Engineer: The binder covers a mostly helical surface, edged by strand and loop residues, on a bacterial ABM domain-containing protein.

The target is: MSQFTNIAFIRARSGKTEVLGQQLMSLIAPSRHEPGCLAYTIHQGRDEPNEWFIHEVWRSPEDLAAHLERPYVKAFLAQLPALMDGEIDMRAFQLIDLEPA

The starting antibody Fv is: VH: EVQLVESGAEVKKPGSSVKVSCKASGGSIRHYIHSWVRQAPGQGLEWMGRIIAILGSRRYAQKFQGRVTITADESTSTAYMELSSLRSEDTAVYYCARKHILRPDSNKEYWGQGTTVTVSS VL: QSALTQPASVSGSLGQSVTISCTGTSSDVRPYSVVSWYQQHPGKAPNLMIYDTNRPSGVSNRFSGSKSGNTASLTISGLQAEDEADYYCSSLGSNNVYVFGGGTKLTVL

Structure prediction before any mutation:
């Protein structure tokens, strides 16, 4: 069974880098408490500090779909146009690993 | 600005299948939830299921589990709903609807005009 | 299997306000976190009027949504003739399956 990996790239609007980071960090604890969340981390660009991404690993695509319907996630998404430049770039991945023995 | 165009009305015999299409005129369906809702004559709305194309995630109402298949073709920007083993009580108008999964302004939903499916012998 | 209960009908006079309720009726139904409201005129597709407590772009400010506990409410103020329609609530149920309420026919007197 393959885990489902989601990476969401978000670029901060001018002057909004730290506020966006704070809002992204607020997602960590509630996301990690959801059934099916295997990993949830926030990353800031080293050379481009206004660039951020969320790295998410879910037990299944259905668990991510449920996450996107959570009120706290929808509240974050509703604030995002004031904080970001452009749109979220969400990319889905399938884990490829060595078969366990 | 986005229009959803559903396939034309269909008359079907009991025991057959129907596949309704829903084509989006305004671009990719990748980041959208596509839902199917039906309404029998004189009845309320009944949610059938949905697909989220980028996730490959499908969900069906219990009533339709095993009879409904919802798919999406990103190359043609078209969602499909296929309902098998048709019965007379499946006579209804079948609507497609879509909303964006990520944009805050996706409180907007877009609905097709509806496809009338009549099941009779 | 829907656990959303709406009154079958409500009525109000031109210029007045009405409120339509939508109540969860099963302990197996996920607590309402997002309730949507749809308006449907005869022969037409439903139209989203309220998403949780927000109005989509283009929806009159005469429409407002609220929720408390297991009940969501749609309030229509300044009733107009074109408000006469069927109204449905919807919510995410258990198993991440959406459900509709049974619908409410609004008559404008």
């Amino acid at each position: 069974m393959s885990q489902f990996t989601n990476i969401a790239f978000i670029r901060a609007r001018s002057g909004k880098t730290e506020v966006l980071g704070q809002q992204l960090m607020s997602l960590i604890a509630p996301s990690r408490h959801e059934p099916g969340c295997l990993a949830y981390t926030i990353h800031q660009g080293r050379d481009e500090p206004n660039e951020w991404f969320i790295h998410e690993v879910w037990r299944s695509p259905e668990d991510l779909a449920a996450h996107l319907e959570r009120p706290y996630v929808k509240a974050f998404l509703a604030q995002l146009p004031a904080l970001m430049d452009g749109e979220i770039d969400m990319r889905a991945f399938q884990l490829i690993d060595l078969e366990p023995a | 600005e986005v229009q959803l165009v559903e396939s034309g009305a269909e008359v079907k015999k009991p025991g057959s299948s129907v596949k309704v299409s829903c084509k989006a005129s305004g671009g990719s369906i990748r980041h959208y939830i596509h839902s199917w809702v039906r309404q029998a004559p004189g009845q309320g709305l009944e949610w059938m299921g949905r697909i989220i194309a980028i996730l490959g995630s499908r969900r069906y109402a219990q009533k339709f589990q095993g009879r409904v298949t919802i798919t999406a073709d990103e190359s043609t920007s078209t969602a499909y709903m296929e309902l098998s083993s048709l019965r007379s009580e499946d006579t209804a108008v079948y609507y497609c609807a879509r909303k964006h999964i990520l944009r805050p302004d996706s409180n907007k939903e877009y609905w097709g005009q509806g496809t009338t499916v009549t099941v009779s012998s | 299997q829907s656990a959303l209960t709406q009154p079958a009908s409500v009525s109000g006079s031109l210029g007045q306000s009405v409120t339509i309720s939508c109540t969860g009726t099963s302990s197996d139904v996920r607590p309402y976190s997002v309730v949507s409201w749809y308006q449907q005129h005869p022969g037409k597709a439903p139209n989203l009027m309220i998403y949780d407590t927000n109005r989509p772009s283009g929806v009159s400010n005469r429409f407002s949504g609220s929720k408390s506990g297991n009940t969501a409410s749609l309030t229509i103020s300044g009733l107009q003739a074109e408000d006469e329609a069927d109204y449905y609530c919807s919510s995410l149920g258990s198993n991440n399956v959406y459900v509709f309420g049974g619908g409410t026919k609004l008559t404008v007197l």

Analyst: Every structure and outcome here is a computed prediction about the interface, not a measurement. HC and LC mark the binder's heavy and light chains, and residues with neither label are the target's. Numbering runs sequentially along each chain.

Engineer: What does LC S33I do in CDR-L1?

Analyst: It is predicted to leave binding about the same. Serine and isoleucine both just graze Pro71, so the start remains the running best.

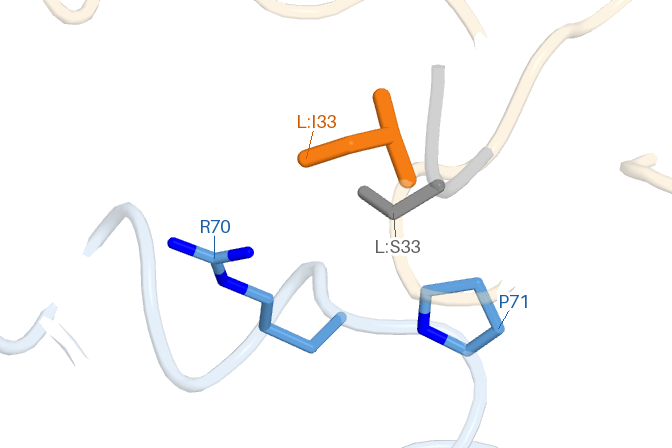
LC S33I near Arg70 and Pro71, with the old side chain gray, the new one orange and target residues blue. The close-ups each come from a single predicted structure, whose polar contacts are dashed; the discussion ignores those that don't recur across predictions.

Engineer: And LC S33T?

Analyst: That mutation is predicted to be harmless, but no improvement. Threonine gives up serine's faint contact with Pro71, which apparently matters little. Serine stays.

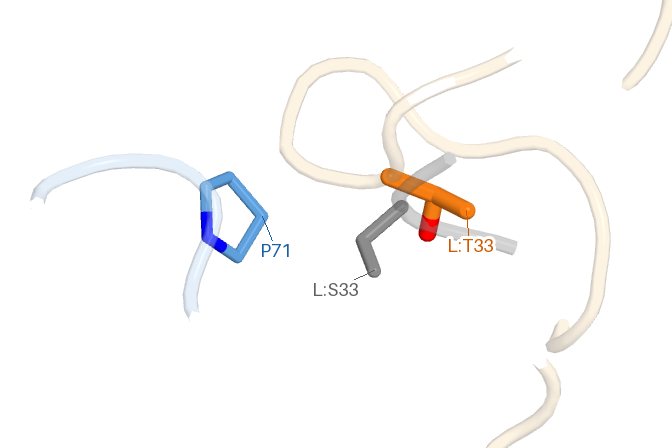
LC S33T near target Pro71.

Engineer: How about HC I101L, in CDR-H3?

Analyst: It is predicted to boost binding. Isoleucine rests against Met90 on a strand, whereas leucine meets Leu68 on a helix. Moving the branch farther from the backbone may fit this hydrophobic patch better. This mutant becomes the running best.

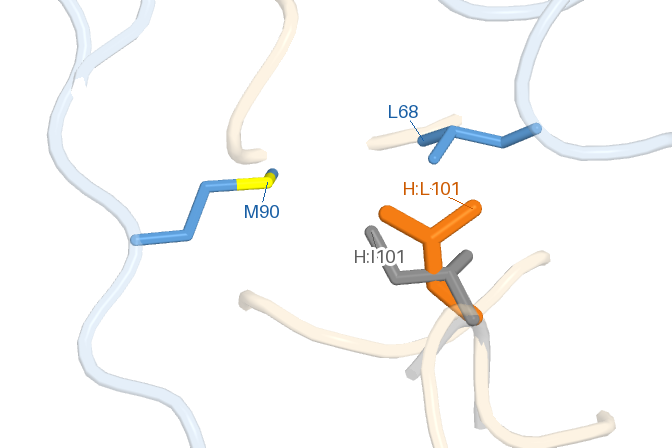
HC I101L with target Leu68 and Met90.

Engineer: What about HC P104G, in the same loop?

Analyst: This is predicted to boost binding greatly, and it is carried forward. Proline leans on Leu77, while glycine only brushes Lys74, Leu77 and Ala78. The gains lie elsewhere: HC Ile33 meets Glu69, HC Ser57 hydrogen-bonds to Glu62, and the HC Arg103 backbone bonds to Lys74, though HC Leu55 leaves Leu64. Removing the ring probably gives the loop room and freedom to settle.

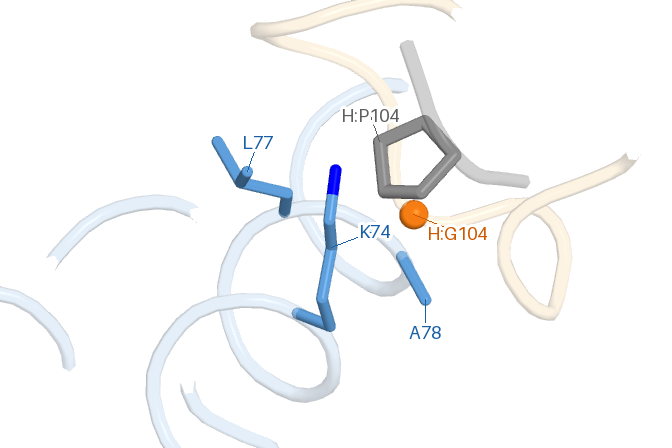
HC P104G with target Lys74, Leu77 and Ala78.

Engineer: How does HC S57R fare in CDR-H2?

Analyst: It is predicted to be very harmful. Arginine replaces the hydrogen bond to Glu62 with a salt bridge and reaches Pro61. However, HC Leu55 loses Phe4 and Ala65, and HC Leu102 loses Ile88. That hydrophobic packing seems worth more than the charge pair.

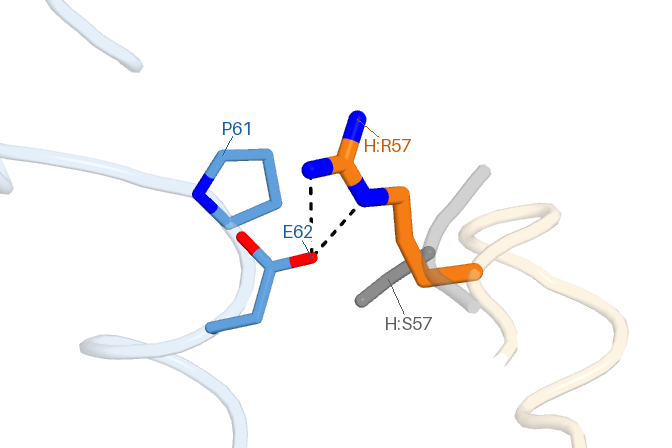
HC S57R with target Pro61 and Glu62.

Engineer: And LC V34E, in CDR-L1?

Analyst: The mutation is predicted to diminish binding. Valine lies against Arg70 and Pro71, while glutamate forms a salt bridge with Lys74. That lysine loses its contacts with HC Arg103 and LC Tyr51 and sits near the like-charged HC Lys99. These costs appear to outweigh the gains, which include a backbone hydrogen bond between HC Gly104 and Leu77.

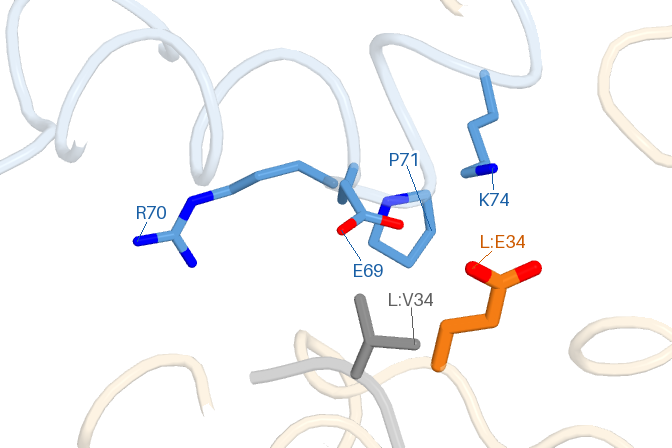
LC V34E with target Glu69, Arg70, Pro71 and Lys74.

Engineer: What happens with HC S57T?

Analyst: Binding is predicted to hold steady. Threonine trades the Glu62 hydrogen bond for packing against Pro61 and Glu62, perhaps offsetting contacts lost elsewhere with Glu69 and Pro71. The running best keeps serine.

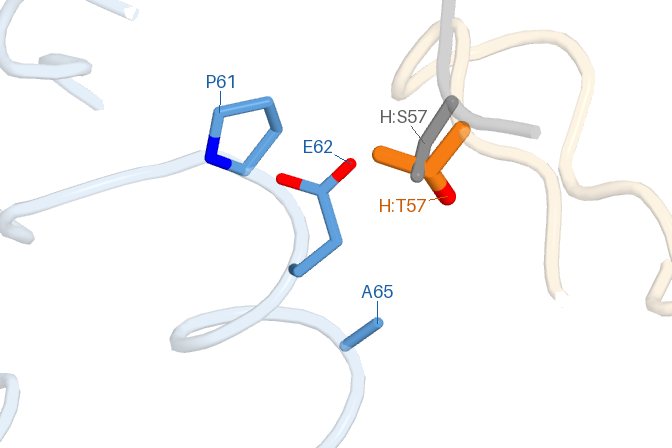
HC S57T with target Pro61, Glu62 and Ala65.

Engineer: And HC I52V, also in CDR-H2?

Analyst: It is predicted to be harmful. Either side chain only skims Ala65, so the effect looks indirect. HC Leu55 regains Leu64, but both HC Ser57 and LC Asn96 let go of Glu62.

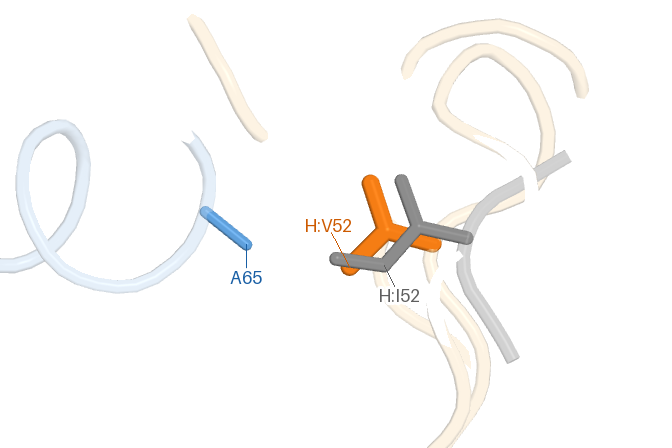
HC I52V beside target Ala65.

Engineer: What does HC L55V do, farther along that loop?

Analyst: It is predicted to diminish binding sharply. Valine keeps Phe4 but exchanges Ala65 for Leu64. Meanwhile HC Ile33 loses Glu69, HC Leu102 loses Leu68, and HC Arg103 loses its bond to Lys74. Leucine's extra reach may help seat the other heavy-chain loops.

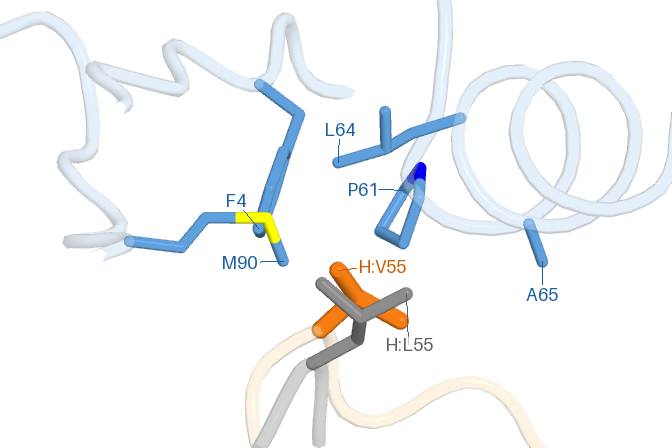
HC L55V with target Phe4, Leu64, Ala65 and their neighbors.

Engineer: How about HC H100Q, in CDR-H3?

Analyst: This one is predicted to be harmful. Both residues hydrogen-bond to Lys74 through their backbone, so the contacts offer no explanation.

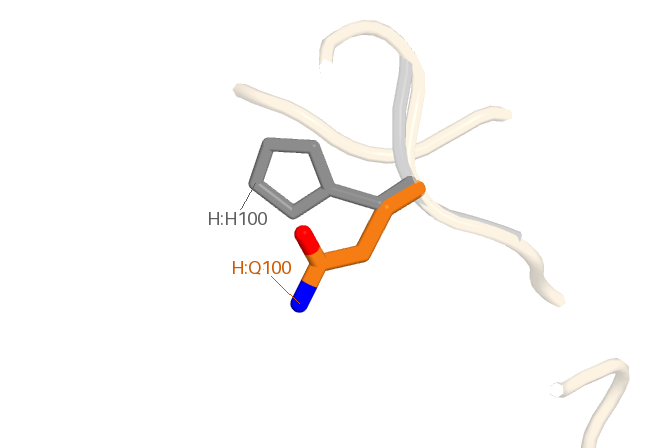
The site of HC H100Q.

Engineer: And HC N107K, in that loop too?

Analyst: Lysine there is predicted to diminish binding. Asparagine lightly touches Lys74, whereas its replacement finds no lasting partner. HC Ile33 and LC Tyr51 also lose Glu69, and LC Asp52 loses Pro71. Added positive charge near Lys74 could be responsible.

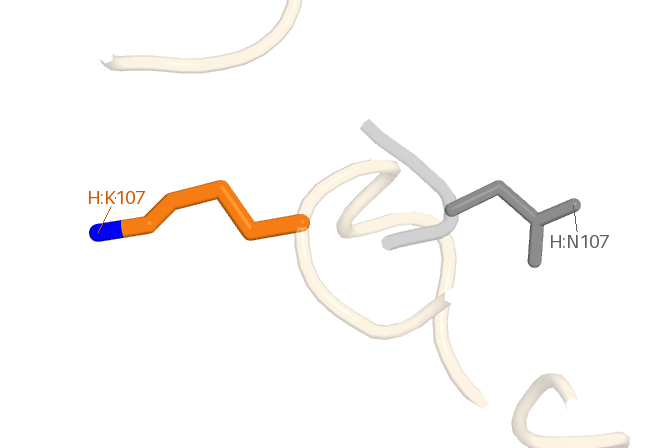
The site of HC N107K.

Engineer: What does LC S33I do on the current running best?

Analyst: Here it is predicted to be helpful, and it is kept. Serine grazes Arg70, while isoleucine grazes both Arg70 and Pro71, too small a difference to explain much. Since the same mutation is neutral in the starting design, its value may depend on the CDR-H3 changes.

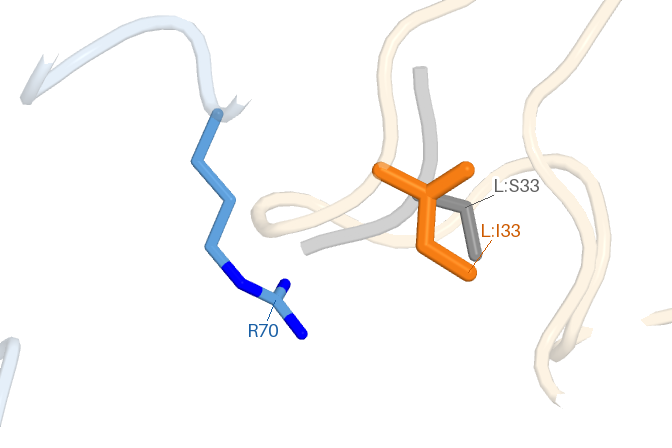
LC S33I beside target Arg70.

Engineer: What about HC L102W, in CDR-H3?

Analyst: It is predicted to be strongly harmful. Leucine spans Leu68, Ile88 and Met90, and tryptophan keeps the last two but swaps Leu68 for Leu77. The backbones of HC Leu101 and HC Arg103 lose their bonds to Lys74, and HC Ile33 leaves Glu69. The bulky ring probably displaces the loop.

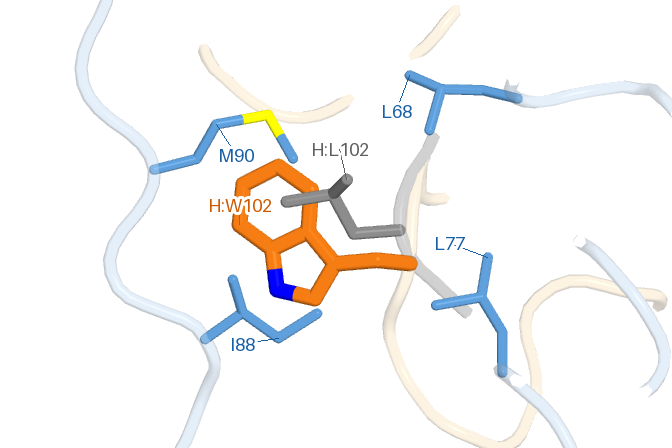
HC L102W with target Leu68, Leu77, Ile88 and Met90.

Engineer: And HC G56I, in CDR-H2?

Analyst: That is predicted to be harmless, without any benefit. Neither residue stays in contact with the target, and glycine is retained.

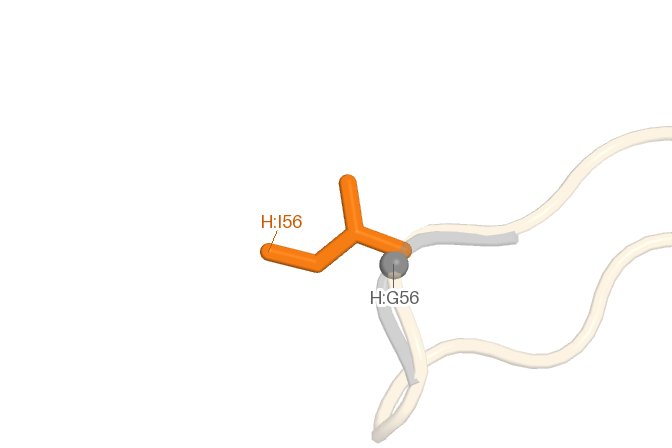
The site of HC G56I.

Engineer: How does HC R50W fare, at the start of that loop?

Analyst: It is predicted to diminish binding. Arginine lightly touches Glu62 and Ala65. Tryptophan presses more firmly against Ala65, but LC Leu92 loses Glu69. The cause may be bulk, or the loss of positive charge near an acidic surface.

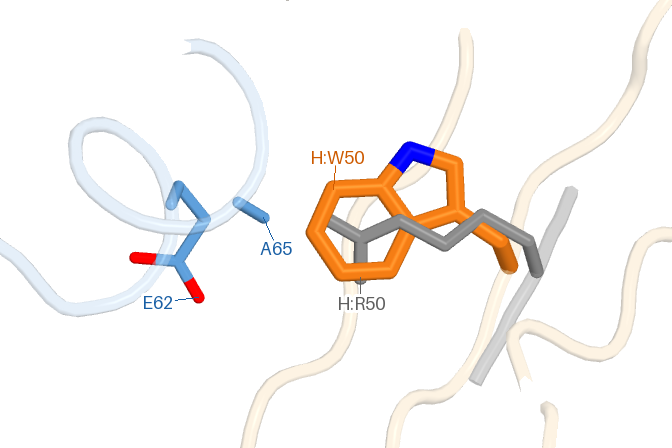
HC R50W with target Glu62 and Ala65.

Engineer: And HC G104I, in CDR-H3?

Analyst: The mutation is predicted to diminish binding greatly. Isoleucine turns glycine's glancing contact with Leu77 into a close one, as proline has. However, HC Ile33 loses Glu69, HC Ser57 loses Glu62, and HC Leu101 loses its bond to Lys74. Both larger residues fare far worse than glycine, suggesting that this position needs space or flexibility.

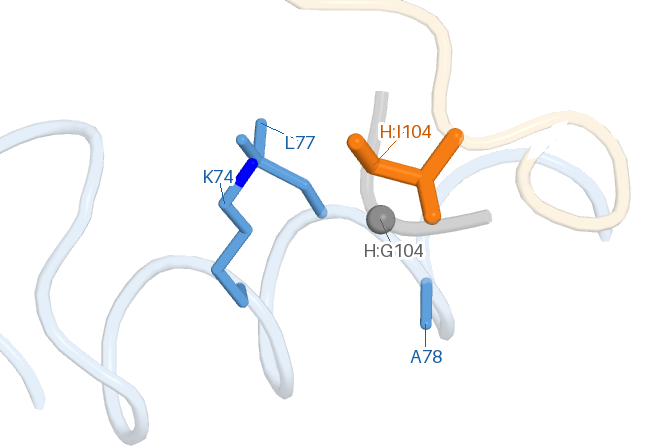
HC G104I with target Lys74, Leu77 and Ala78.

Engineer: Which mutant is best overall?

Analyst: HC I101L+P104G with LC S33I. It is predicted to bind far better than the start, and its interface is modelled with confidence.

Its sequence is: VH: EVQLVESGAEVKKPGSSVKVSCKASGGSIRHYIHSWVRQAPGQGLEWMGRIIAILGSRRYAQKFQGRVTITADESTSTAYMELSSLRSEDTAVYYCARKHLLRGDSNKEYWGQGTTVTVSS VL: QSALTQPASVSGSLGQSVTISCTGTSSDVRPYIVVSWYQQHPGKAPNLMIYDTNRPSGVSNRFSGSKSGNTASLTISGLQAEDEADYYCSSLGSNNVYVFGGGTKLTVL

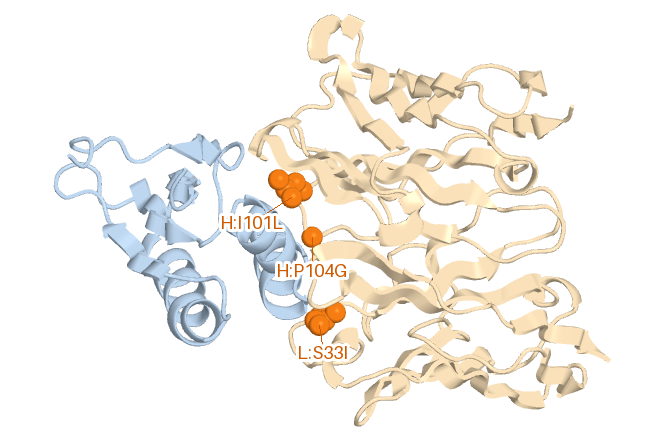
The final complex, with the target pale blue, the binder pale orange and side chains that differ from the start as orange spheres.

Engineer: So what does this target want from a binder?

Analyst: The predictions favor medium-sized aliphatic side chains on its hydrophobic patch: HC Leu55 against Phe4 and Ala65, HC Ile54 against Met90, HC Leu101 against Leu68, and HC Leu102 across Leu68, Ile88 and Met90. They favor glycine at HC 104, with the CDR-H3 backbone hydrogen-bonding to Lys74, and in that setting isoleucine at LC 33.

The target's acidic residues take polar partners. Glu62 bonds to HC Ser57, where threonine is tolerated, while Glu69 takes a salt bridge from HC Lys99 and a hydrogen bond from LC Tyr98.

The predictions argue against shortening HC Ile52 or HC Leu55 to valine, and against tryptophan at HC 50 or HC 102, glutamine at HC 100 and lysine at HC 107. They also disfavor new salt bridges from HC 57 or LC 34 that come at the expense of existing packing or hydrogen bonds.